The target is the chaperone NapD from Lysobacter, or possibly one domain of it; NapD proteins assist the maturation of periplasmic nitrate reductase. Everything here, structures and binding outcomes alike, is computed, and nothing has been measured.

Target sequence: MTAVAANAELHIASFVVQHRPEAALAMTAKIRESGDMELARAGEFRSIVLCECENQYAILDRIDALRAVPGVLNVALVYHHAEPREALKSPMPVAPALDANDHGVAP

The starting design is an antibody Fv, and its residues are numbered sequentially along each chain.

Starting design, VH and VL: VH: QVHLEESGGGLVKPGGSLRLSCVASGFTYIGGGISWIRQAPGKGLEWLSYINLVLGFISNADSMKGRFTISRDNARSSLYLQVHSLRVEDTAVYYCARRSFKTSDSPTPKYHWGQGTLVTVSS VL: QSALTQPPSASGTPGQRVTISCSGSSSDGDIVGVHWYQQLPGTAPKLLIYSYNKRPSGVPDRFSGSRSGTSASLAISGLRSEDEADYYCAAEGYYGDGWVFGTGTKVTVL

In silico complex, binder last:
């Protein structure tokens, strides 16, 4: 009996998205349509998005999709973790804290 | 397969406190967080709070202000809702719920709910 | 807390089609991502439909969802006695700040 390839990785990433307030609906819709992203913290001008993808190229595709939303100004990858799926039975390491309500850059 | 189990409910007098627990097993992908949701007898569903498990961000409904505290214990894969200054109107079944993300090797997106734990606030 | 509006009840005979509407207040702005839950008596809610019209694995295709403008609908085709339950819509808030549930609809199979 031949073993099936099983060492698929899970890639977990977070993005800081800088955006105009009017981009929020389109950005949120894009995130929810994907099935592999979550709006983890919403802010008026900066938001935090989480992504769970099967590889690093899918992460880049998600970044590009968010950058294409009208009113999104920048998408920065700020956290990336990858591991074999069987290792996901352990609790996730805590990522560095980011505050989406930090208004360090005014419109 | 994800399983969520709530505990810590019971009978308490007005002004009392309880700590509710949500234990996750069959652990799945971390892309989402966990919400607390309650349902008073004969009433609809009311969202209470959300915590993102990766970043630790917390969002609370206005109805929670000053009386409910959410926390977690990563080592035990547990989430807690501390409920203070209980009132009769806090009588409800309390659920935790988690959204699973779709991936190539995982089920389609689902919203997983525990069985609930009953809190009764009565003299 | 504002709730999404649903009819309080709906009914049909076995084999019929039942629809349930879900609408929000205009003061809360646009609704993003409407989900539908089934709650059988004495049990926790179970997801039927996510993101307006998408059906997770294991949910029969006689359950369907749709969107019209700012409103959403759940349809149950080929109604069966086991469909007798409470049904709730839910929406995620603007900017992702929490969830709003519908007022609930009791479906009765006659």
């Amino acid at each position: 009996m031949t073993a099936v390839a099983a060492n698929a990785e899970l890639h977990i990433a977070s993005f800081v998205v800088q955006h105009r307030p009017e981009a929020a609906l389109a950005m949120t819709a894009k995130i929810r349509e994907s099935g592999d992203m979550e709006l983890a913290r919403a802010g008026e001008f900066r938001s935090i998005v989480l992504c769970e993808c099967e590889n690093q190229y899918a992460i880049l595709d998600r970044i590009d999709a968010l950058r294409a939303v009208p009113g999104v100004l920048n998408v920065a990858l700020v956290y990336h973790h990858a591991e074999p799926r069987e290792a996901l039975k352990s609790p996730m390491p805590v990522a560095p804290a980011l505050d989406a309500n930090d208004h360090g850059v005014a419109p | 397969q994800v399983h969520l189990e709530e505990s810590g409910g019971g009978l308490v007098k007005p002004g009392g406190s309880l700590r509710l627990s949500c234990v996750a097993s069959g652990f799945t992908y971390i892309g989402g967080g966990i919400s607390w949701i309650r349902q008073a007898p004969g009433k609809g569903l009311e969202w209470l709070s959300y915590i993102n498990l990766v970043l630790g961000f917390i969002s609370n409904a206005d109805s929670m202000k000053g009386r409910f505290t959410i926390s977690r214990d990563n080592a035990r894969s547990s989430l807690y809702l501390q409920v203070h200054s209980l009132r009769v109107e806090d009588t409800a079944v309390y659920y935790c719920a988690r959204r699973s993300f779709k991936t190539s090797d995982s089920p389609t997106p689902k919203y997983h709910w525990g069985q609930g734990t009953l809190v009764t606030v009565s003299s | 807390q504002s709730a999404l509006t649903q009819p309080p009840s709906a009914s049909g005979t076995p084999g019929q089609r039942v629809t349930i509407s879900c609408s929000g207040s205009s003061s809360d702005g646009d609704i993003v991502g409407v989900h539908w839950y089934q709650q059988l008596p004495g049990t926790a809610p179970k997801l039927l439909i996510y993101s307006y019209n998408k059906r997770p694995s294991g949910v029969p295709d006689r359950f369907s969802g749709s969107r019209s403008g700012t409103s959403a609908s759940l349809a149950i085709s080929g109604l069966r006695s086991e469909d007798e339950a409470d049904y709730y819509c839910a929406a995620e808030g603007y900017y992702g700040d929490g969830w709003v549930f519908g007022t609930g609809t009791k479906v009765t199979v006659l």

VH covers most of the modelled site. In its first loop, Y29 rests on target E52 and I30 on M92. In the second, Y50 hydrogen-bonds to E38, while V54, L55 and F57 lie over a largely greasy strand surface that includes A40, I48 and L50. In the third, F101 spans D36, M37, E38 and E52, and the backbone of K102 pairs with that of G35. VL holds the edge: E92 forms a salt bridge with R32, Y94 sits on A24 and L25, and Y95 covers A42.

Each candidate below changes the best design so far, called the current lead.

### Candidate 1: VH V54I + VL G93Y

Under VH V54I + VL G93Y, the interface with the target is predicted to become stronger, and the candidate becomes the current lead. V54 packs against target L50 and shares a backbone hydrogen bond with A95. I54 gives up that bond but reaches I12, L50 and M92. VL G93 only grazes R32, and Y93 finds no lasting contact. Nearby, VL Y94 trades L25 for M27 and a hydrogen bond to H19. Isoleucine's extra bulk probably suits the greasy patch, though the two mutations are not separated.

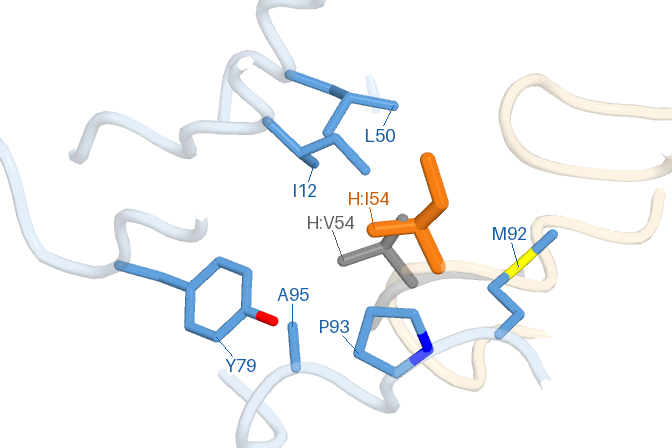
VH V54I beside target residues I12, L50 and M92, with the old side chain gray, the new one orange and the target blue. In every panel, a dashed line is a polar contact in that particular model; the text goes by what most predictions agree on, which may be fewer bonds.

### Candidate 2: VH Y29R + VL Y93G

On the matter of VH Y29R + VL Y93G, predicted binding suffers, and the current lead stays. Y29 merely brushes target M92, whereas R29 forms a salt bridge with E83, hydrogen-bonds to the backbone of A87 and packs on L88. VL position 93 goes from no steady contact to a light touch on R32. The pose moves, and VL Y94 loses H19, M27 and L39. Those losses may outweigh the new charge pairing, but the pair of mutations hides which one is responsible.

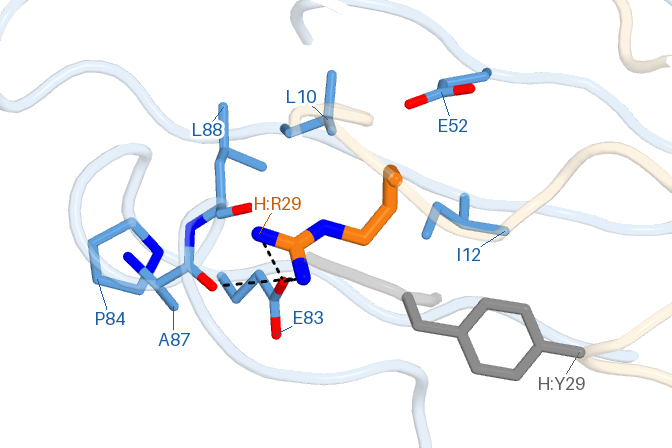
VH Y29R near target residues E83, A87 and L88, with the old binder laid onto the new pose.

### Candidate 3: VH N52T + VL Y95L

Substitution set VH N52T + VL Y95L; standing against the current lead: predicted to underperform it. The lead is retained. Before the change, N52 lightly touches target E38 and L50, and VL Y95 packs on G43 and E44. Afterwards the model settles on no reliable arrangement, so the new contacts cannot be read and the result has no structural explanation.

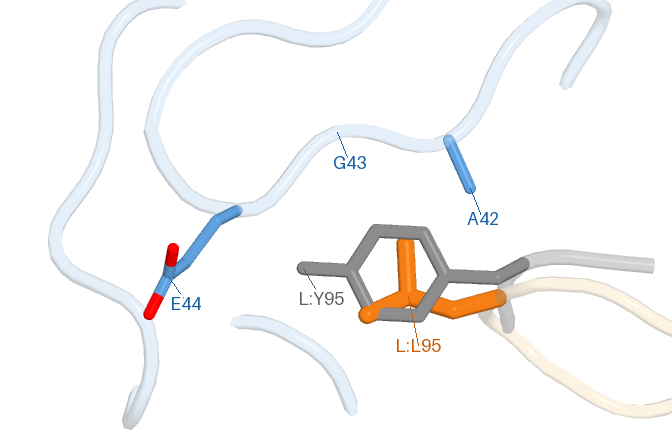
VL Y95L near target residues A42, G43 and E44.

### Candidate 4: VH N52T

Under VH N52T alone, the interface with the target is predicted to become weaker, so the current lead is unchanged. N52 grazes target E38 and L50; T52 grazes A40 and L50. The swap gains nothing firm at its own position, while the pose shifts and VH I30 loses its packing on L88. That lost greasy contact is the likelier cost.

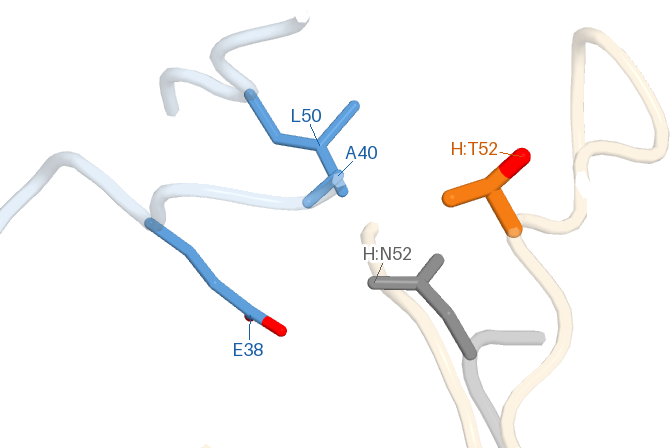
VH N52T beside target residues E38, A40 and L50.

### Candidate 5: VH L55M

On the matter of VH L55M, predicted binding improves, and this single mutation is carried forward. L55 only skims target S14, A40 and I48, while M55 packs on L50, L98 and H103. VH S77 also gains P91, although the backbone of S104 loses its hydrogen bond to E54. Methionine's longer, flexible, greasy side chain probably lets it reach more of this surface.

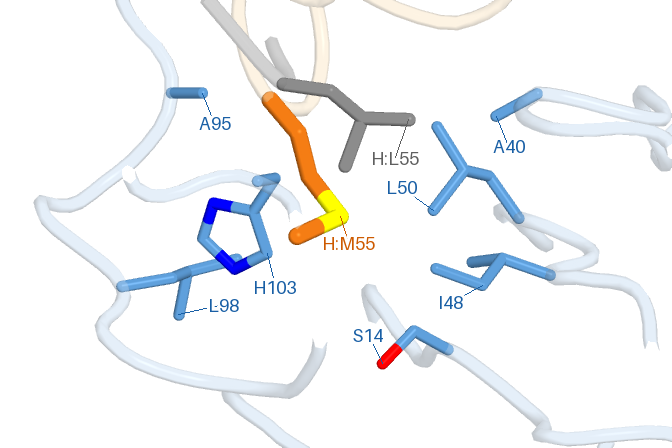
VH L55M among target residues L50, L98 and H103.

### Candidate 6: VH Y29N + VH S104N

Substitution set VH Y29N + VH S104N; standing against the current lead: predicted to outperform it. Both mutations are kept. Y29 packs on target L10, E52 and R85 and hydrogen-bonds to R85. N29 is more focused, packing on E52 and hydrogen-bonding to it. At 104, serine's hydrogen bond to E54 gives way to one from asparagine's backbone, plus packing on the same residue. K102 gains D36 but comes near R62, which has the same charge. A compact polar side chain plausibly suits acidic E52, though credit is shared between the two mutations.

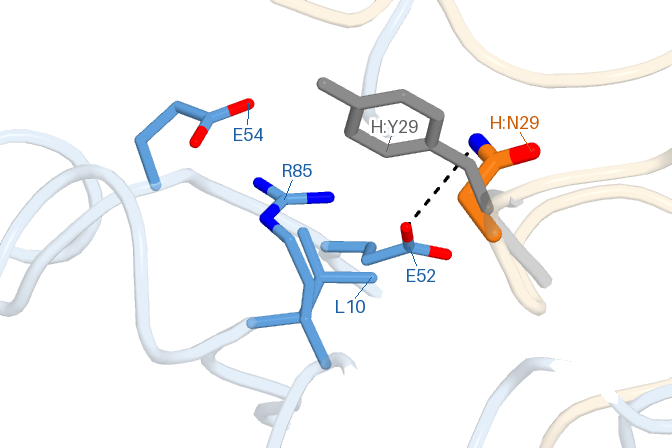
VH Y29N near target residues L10, E52 and R85.

### Candidate 7: VH N29R + VL Y95L

Under VH N29R + VL Y95L, the interface with the target is predicted to become far weaker, and the current lead stands. N29's contacts with target E52 disappear; R29 instead forms a salt bridge with E83 and packs on A87 and P93. VL L95 still packs on G43, as Y95 does. The pose shifts: VH T28 picks up L10, E52 and L88, but I30 loses its backbone hydrogen bond to E52 and its packing on L88 and P93. The displacement of I30 may be costly, but two mutations are in play.

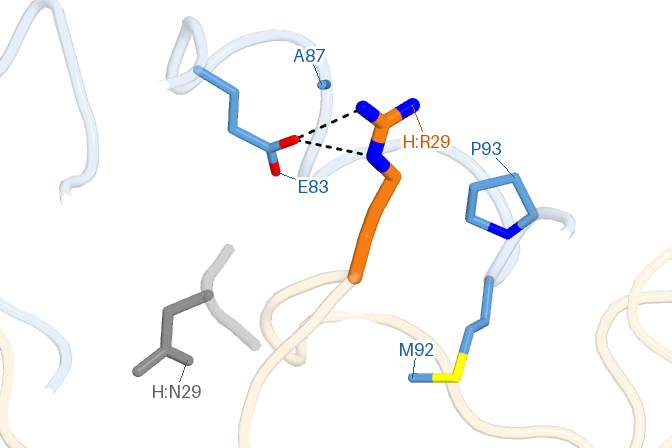
VH N29R near target residues E83, A87 and P93, with the old binder laid onto the new pose.

### Candidate 8: VH N29R

On the matter of VH N29R by itself, predicted binding suffers badly, and the lead is kept. R29 again leaves target E52 for a salt bridge with E83, adding a hydrogen bond to the backbone of A87 and packing on M92. I30 again loses E52, L88 and P93. With no second mutation present, arginine at 29 is enough to cause a large predicted loss. Its new charge pairing apparently does not repay the contacts it displaces.

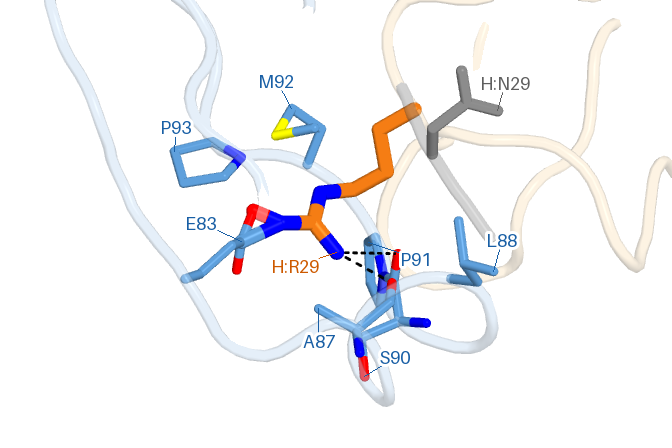
VH N29R near target residues E83, A87 and M92, with the old binder laid onto the new pose.

### Candidate 9: VH I54V + VH F101R

Substitution set VH I54V + VH F101R; standing against the current lead: predicted to underperform it by a wide margin. The lead remains. V54 keeps target L50 but loses I12. F101 packs across D36, M37, E38, C51 and E52; R101 keeps only D36 and E52, adding a salt bridge to E52 and a hydrogen bond to the backbone of D36. N29 also loses E52. Arginine's charge suits the acidic neighbors, but it probably cannot replace the broad aromatic cover. The share owed to I54V is unknown.

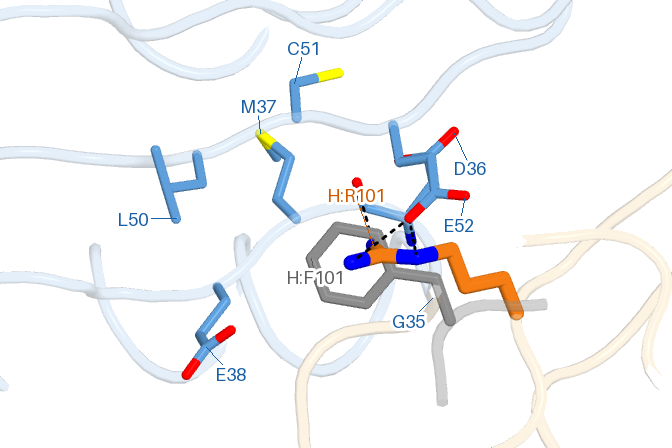
VH F101R among target residues D36, M37, E38 and E52.

### Candidate 10: VH F27Y + VH G32N

Under VH F27Y + VH G32N, the interface with the target is predicted to become far weaker, leaving the current lead in place. F27 lightly touches target L88 and P91; Y27 touches only L88. N32 packs on E38, which G32 barely meets. Elsewhere, N29 loses its hydrogen bond to E52, S77 loses P91, and I30 exchanges V94 for M92. The added bulk at 32 may disturb the loop, but neither mutation is tested alone.

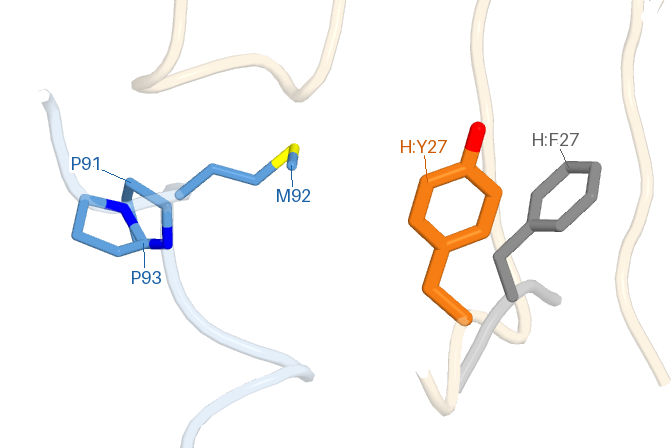
VH F27Y near target residues P91, M92 and P93.

### Candidate 11: VH N52T + VH N104S

On the matter of VH N52T + VH N104S, predicted binding improves, and the pair enters the lead. N52 grazes target E38, A40 and L50, whereas T52 packs on L50. At 104, the return to serine reduces firm contact with E54 to a light touch. The backbones of A24 and G32 gain hydrogen bonds to M92 and E38, and K102 no longer sits near R62. Threonine's methyl group may suit L50 here, although N52T alone is predicted to hurt an earlier lead. Its value seems to depend on its surroundings.

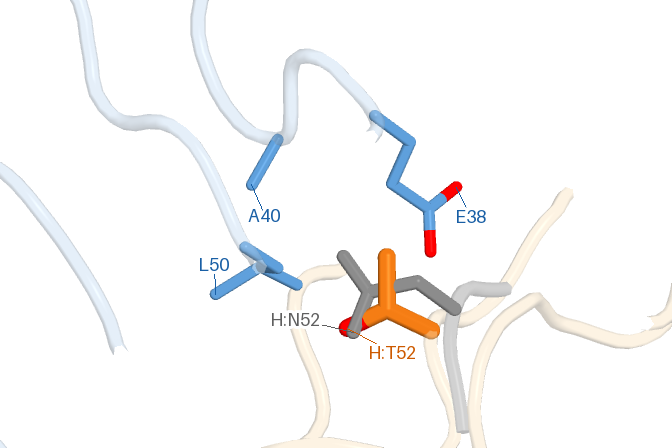
VH N52T beside target residues E38, A40 and L50.

### Candidate 12: VL I31T + VL Y95K

Substitution set VL I31T + VL Y95K; standing against the current lead: predicted to underperform it. Neither mutation is kept. I31's light touch on target L25 vanishes with threonine. Y95 packs on E44, but K95 only grazes A42, so its positive charge finds no recorded partner in E44. VL Y94 also loses H19 and M27, a likely part of the cost.

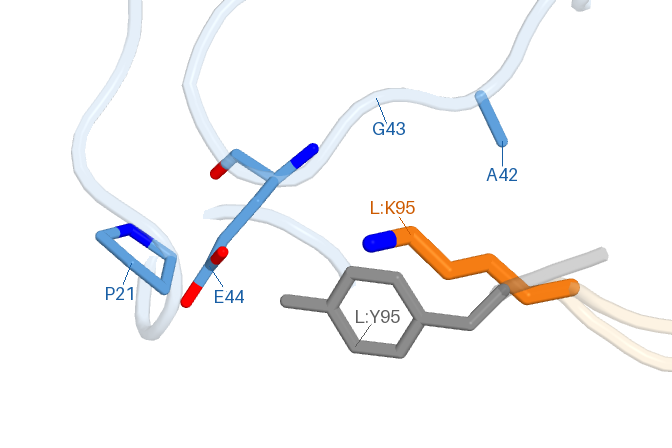
VL Y95K near target residues A42, G43 and E44.

### Candidate 13: VH N29R + VL Y93G

Under VH N29R + VL Y93G, the interface with the target is predicted to become far weaker, and the lead holds. N29 starts out packed on and hydrogen-bonded to target E52, while VL Y93 has no steady contact to lose. The model gives no trustworthy placement for the changed design, so contacts cannot explain the drop. It does agree with the large predicted loss from N29R alone.

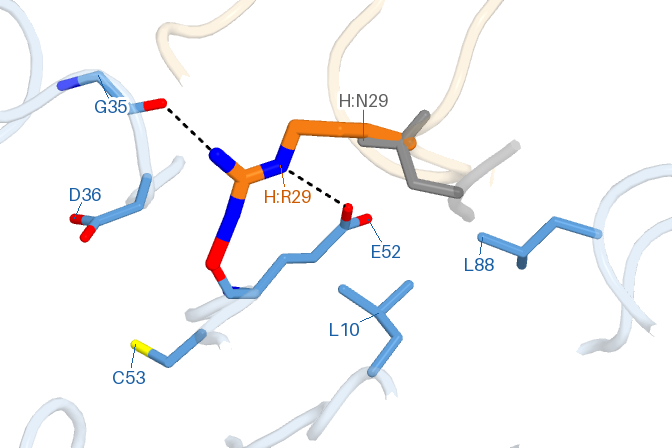
VH N29R near target residues L10, E52 and L88.

### Candidate 14: VH T28Y + VH M55S

On the matter of VH T28Y + VH M55S, predicted binding suffers badly, so the lead is unchanged. T28 lightly touches target L10, R85 and L88, and M55 packs on Y79 and L98. The new pose is too uncertain to interpret. Serine, small and polar, would be expected to cover that greasy pair poorly, but T28Y may contribute as well.

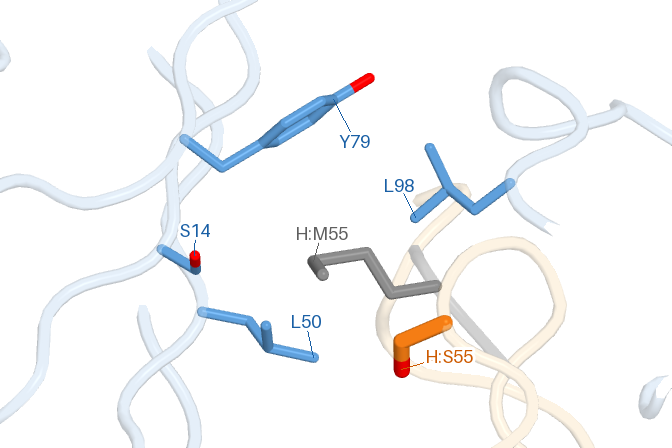
VH M55S near target residues L50, Y79 and L98, laid onto the earlier design's pose.

### Candidate 15: VH G33F + VL Y95R

Substitution set VH G33F + VL Y95R; standing against the current lead: predicted to underperform it by a wide margin. The lead is kept. G33 grazes target E38 and VL Y95 packs on E44; neither replacement holds a steady contact. T52 gains E38 as the pose shifts, but A24 loses its backbone bond to M92, S25 loses P91 and N29 loses its packing on E52. Bulky phenylalanine may force that shift, though the mutations are not separated.

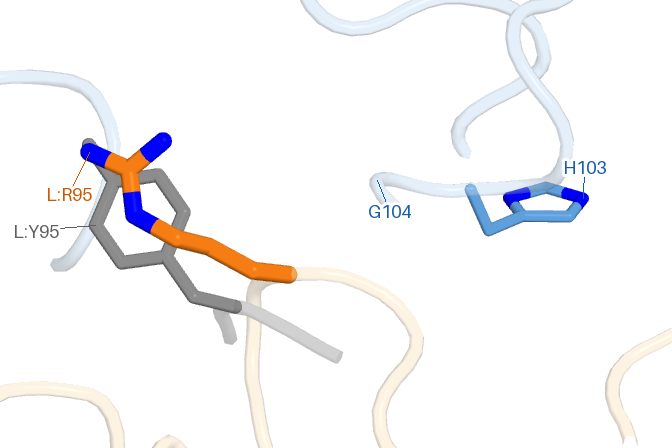
VL Y95R near target residues H103 and G104, with the old binder laid onto the new pose.

### The design that stands

The overall best is candidate 11, predicted to be far better than the start. It differs by VH Y29N + N52T + V54I + L55M and VL G93Y; VH 104 is serine again.

Final design, VH and VL: VH: QVHLEESGGGLVKPGGSLRLSCVASGFTNIGGGISWIRQAPGKGLEWLSYITLIMGFISNADSMKGRFTISRDNARSSLYLQVHSLRVEDTAVYYCARRSFKTSDSPTPKYHWGQGTLVTVSS VL: QSALTQPPSASGTPGQRVTISCSGSSSDGDIVGVHWYQQLPGTAPKLLIYSYNKRPSGVPDRFSGSRSGTSASLAISGLRSEDEADYYCAAEYYYGDGWVFGTGTKVTVL

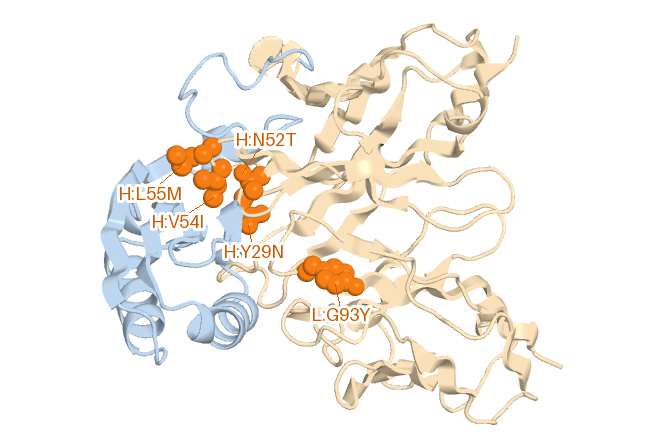
The whole final complex, target pale blue and binder pale orange, with side chains that differ from the start as orange spheres.

### What this target wants from a binder

The predictions favor a greasy VH surface over target I12, L50, Y79 and L98. Methionine at 55 has the clearest support, since L55M is tested alone. Isoleucine at 54 is favored only in combination, and threonine at 52 only in the later setting.

Beside this patch, the target offers acidic E38 and E52. Compact, polar N29 suits E52 in the model, while arginine there is best avoided: it is predicted to be harmful alone and in every pairing tried. Y50 hydrogen-bonds to E38, and aromatic F101 spans the surface between the two acids. Replacing F101 with arginine looks unwise, with the caveat that I54V accompanies it.

The first VH loop also works through its backbone, so the glycines at 32 and 33 are safer left alone, though their replacements are never isolated. On VL, E92 pairs with R32 and Y94 reaches H19, M27 and S47. Y95 is best kept: leucine, lysine and arginine all appear in weaker candidates, but always with another mutation. The broad lesson is to judge a new charge pair by the contacts it displaces as well as the one it makes.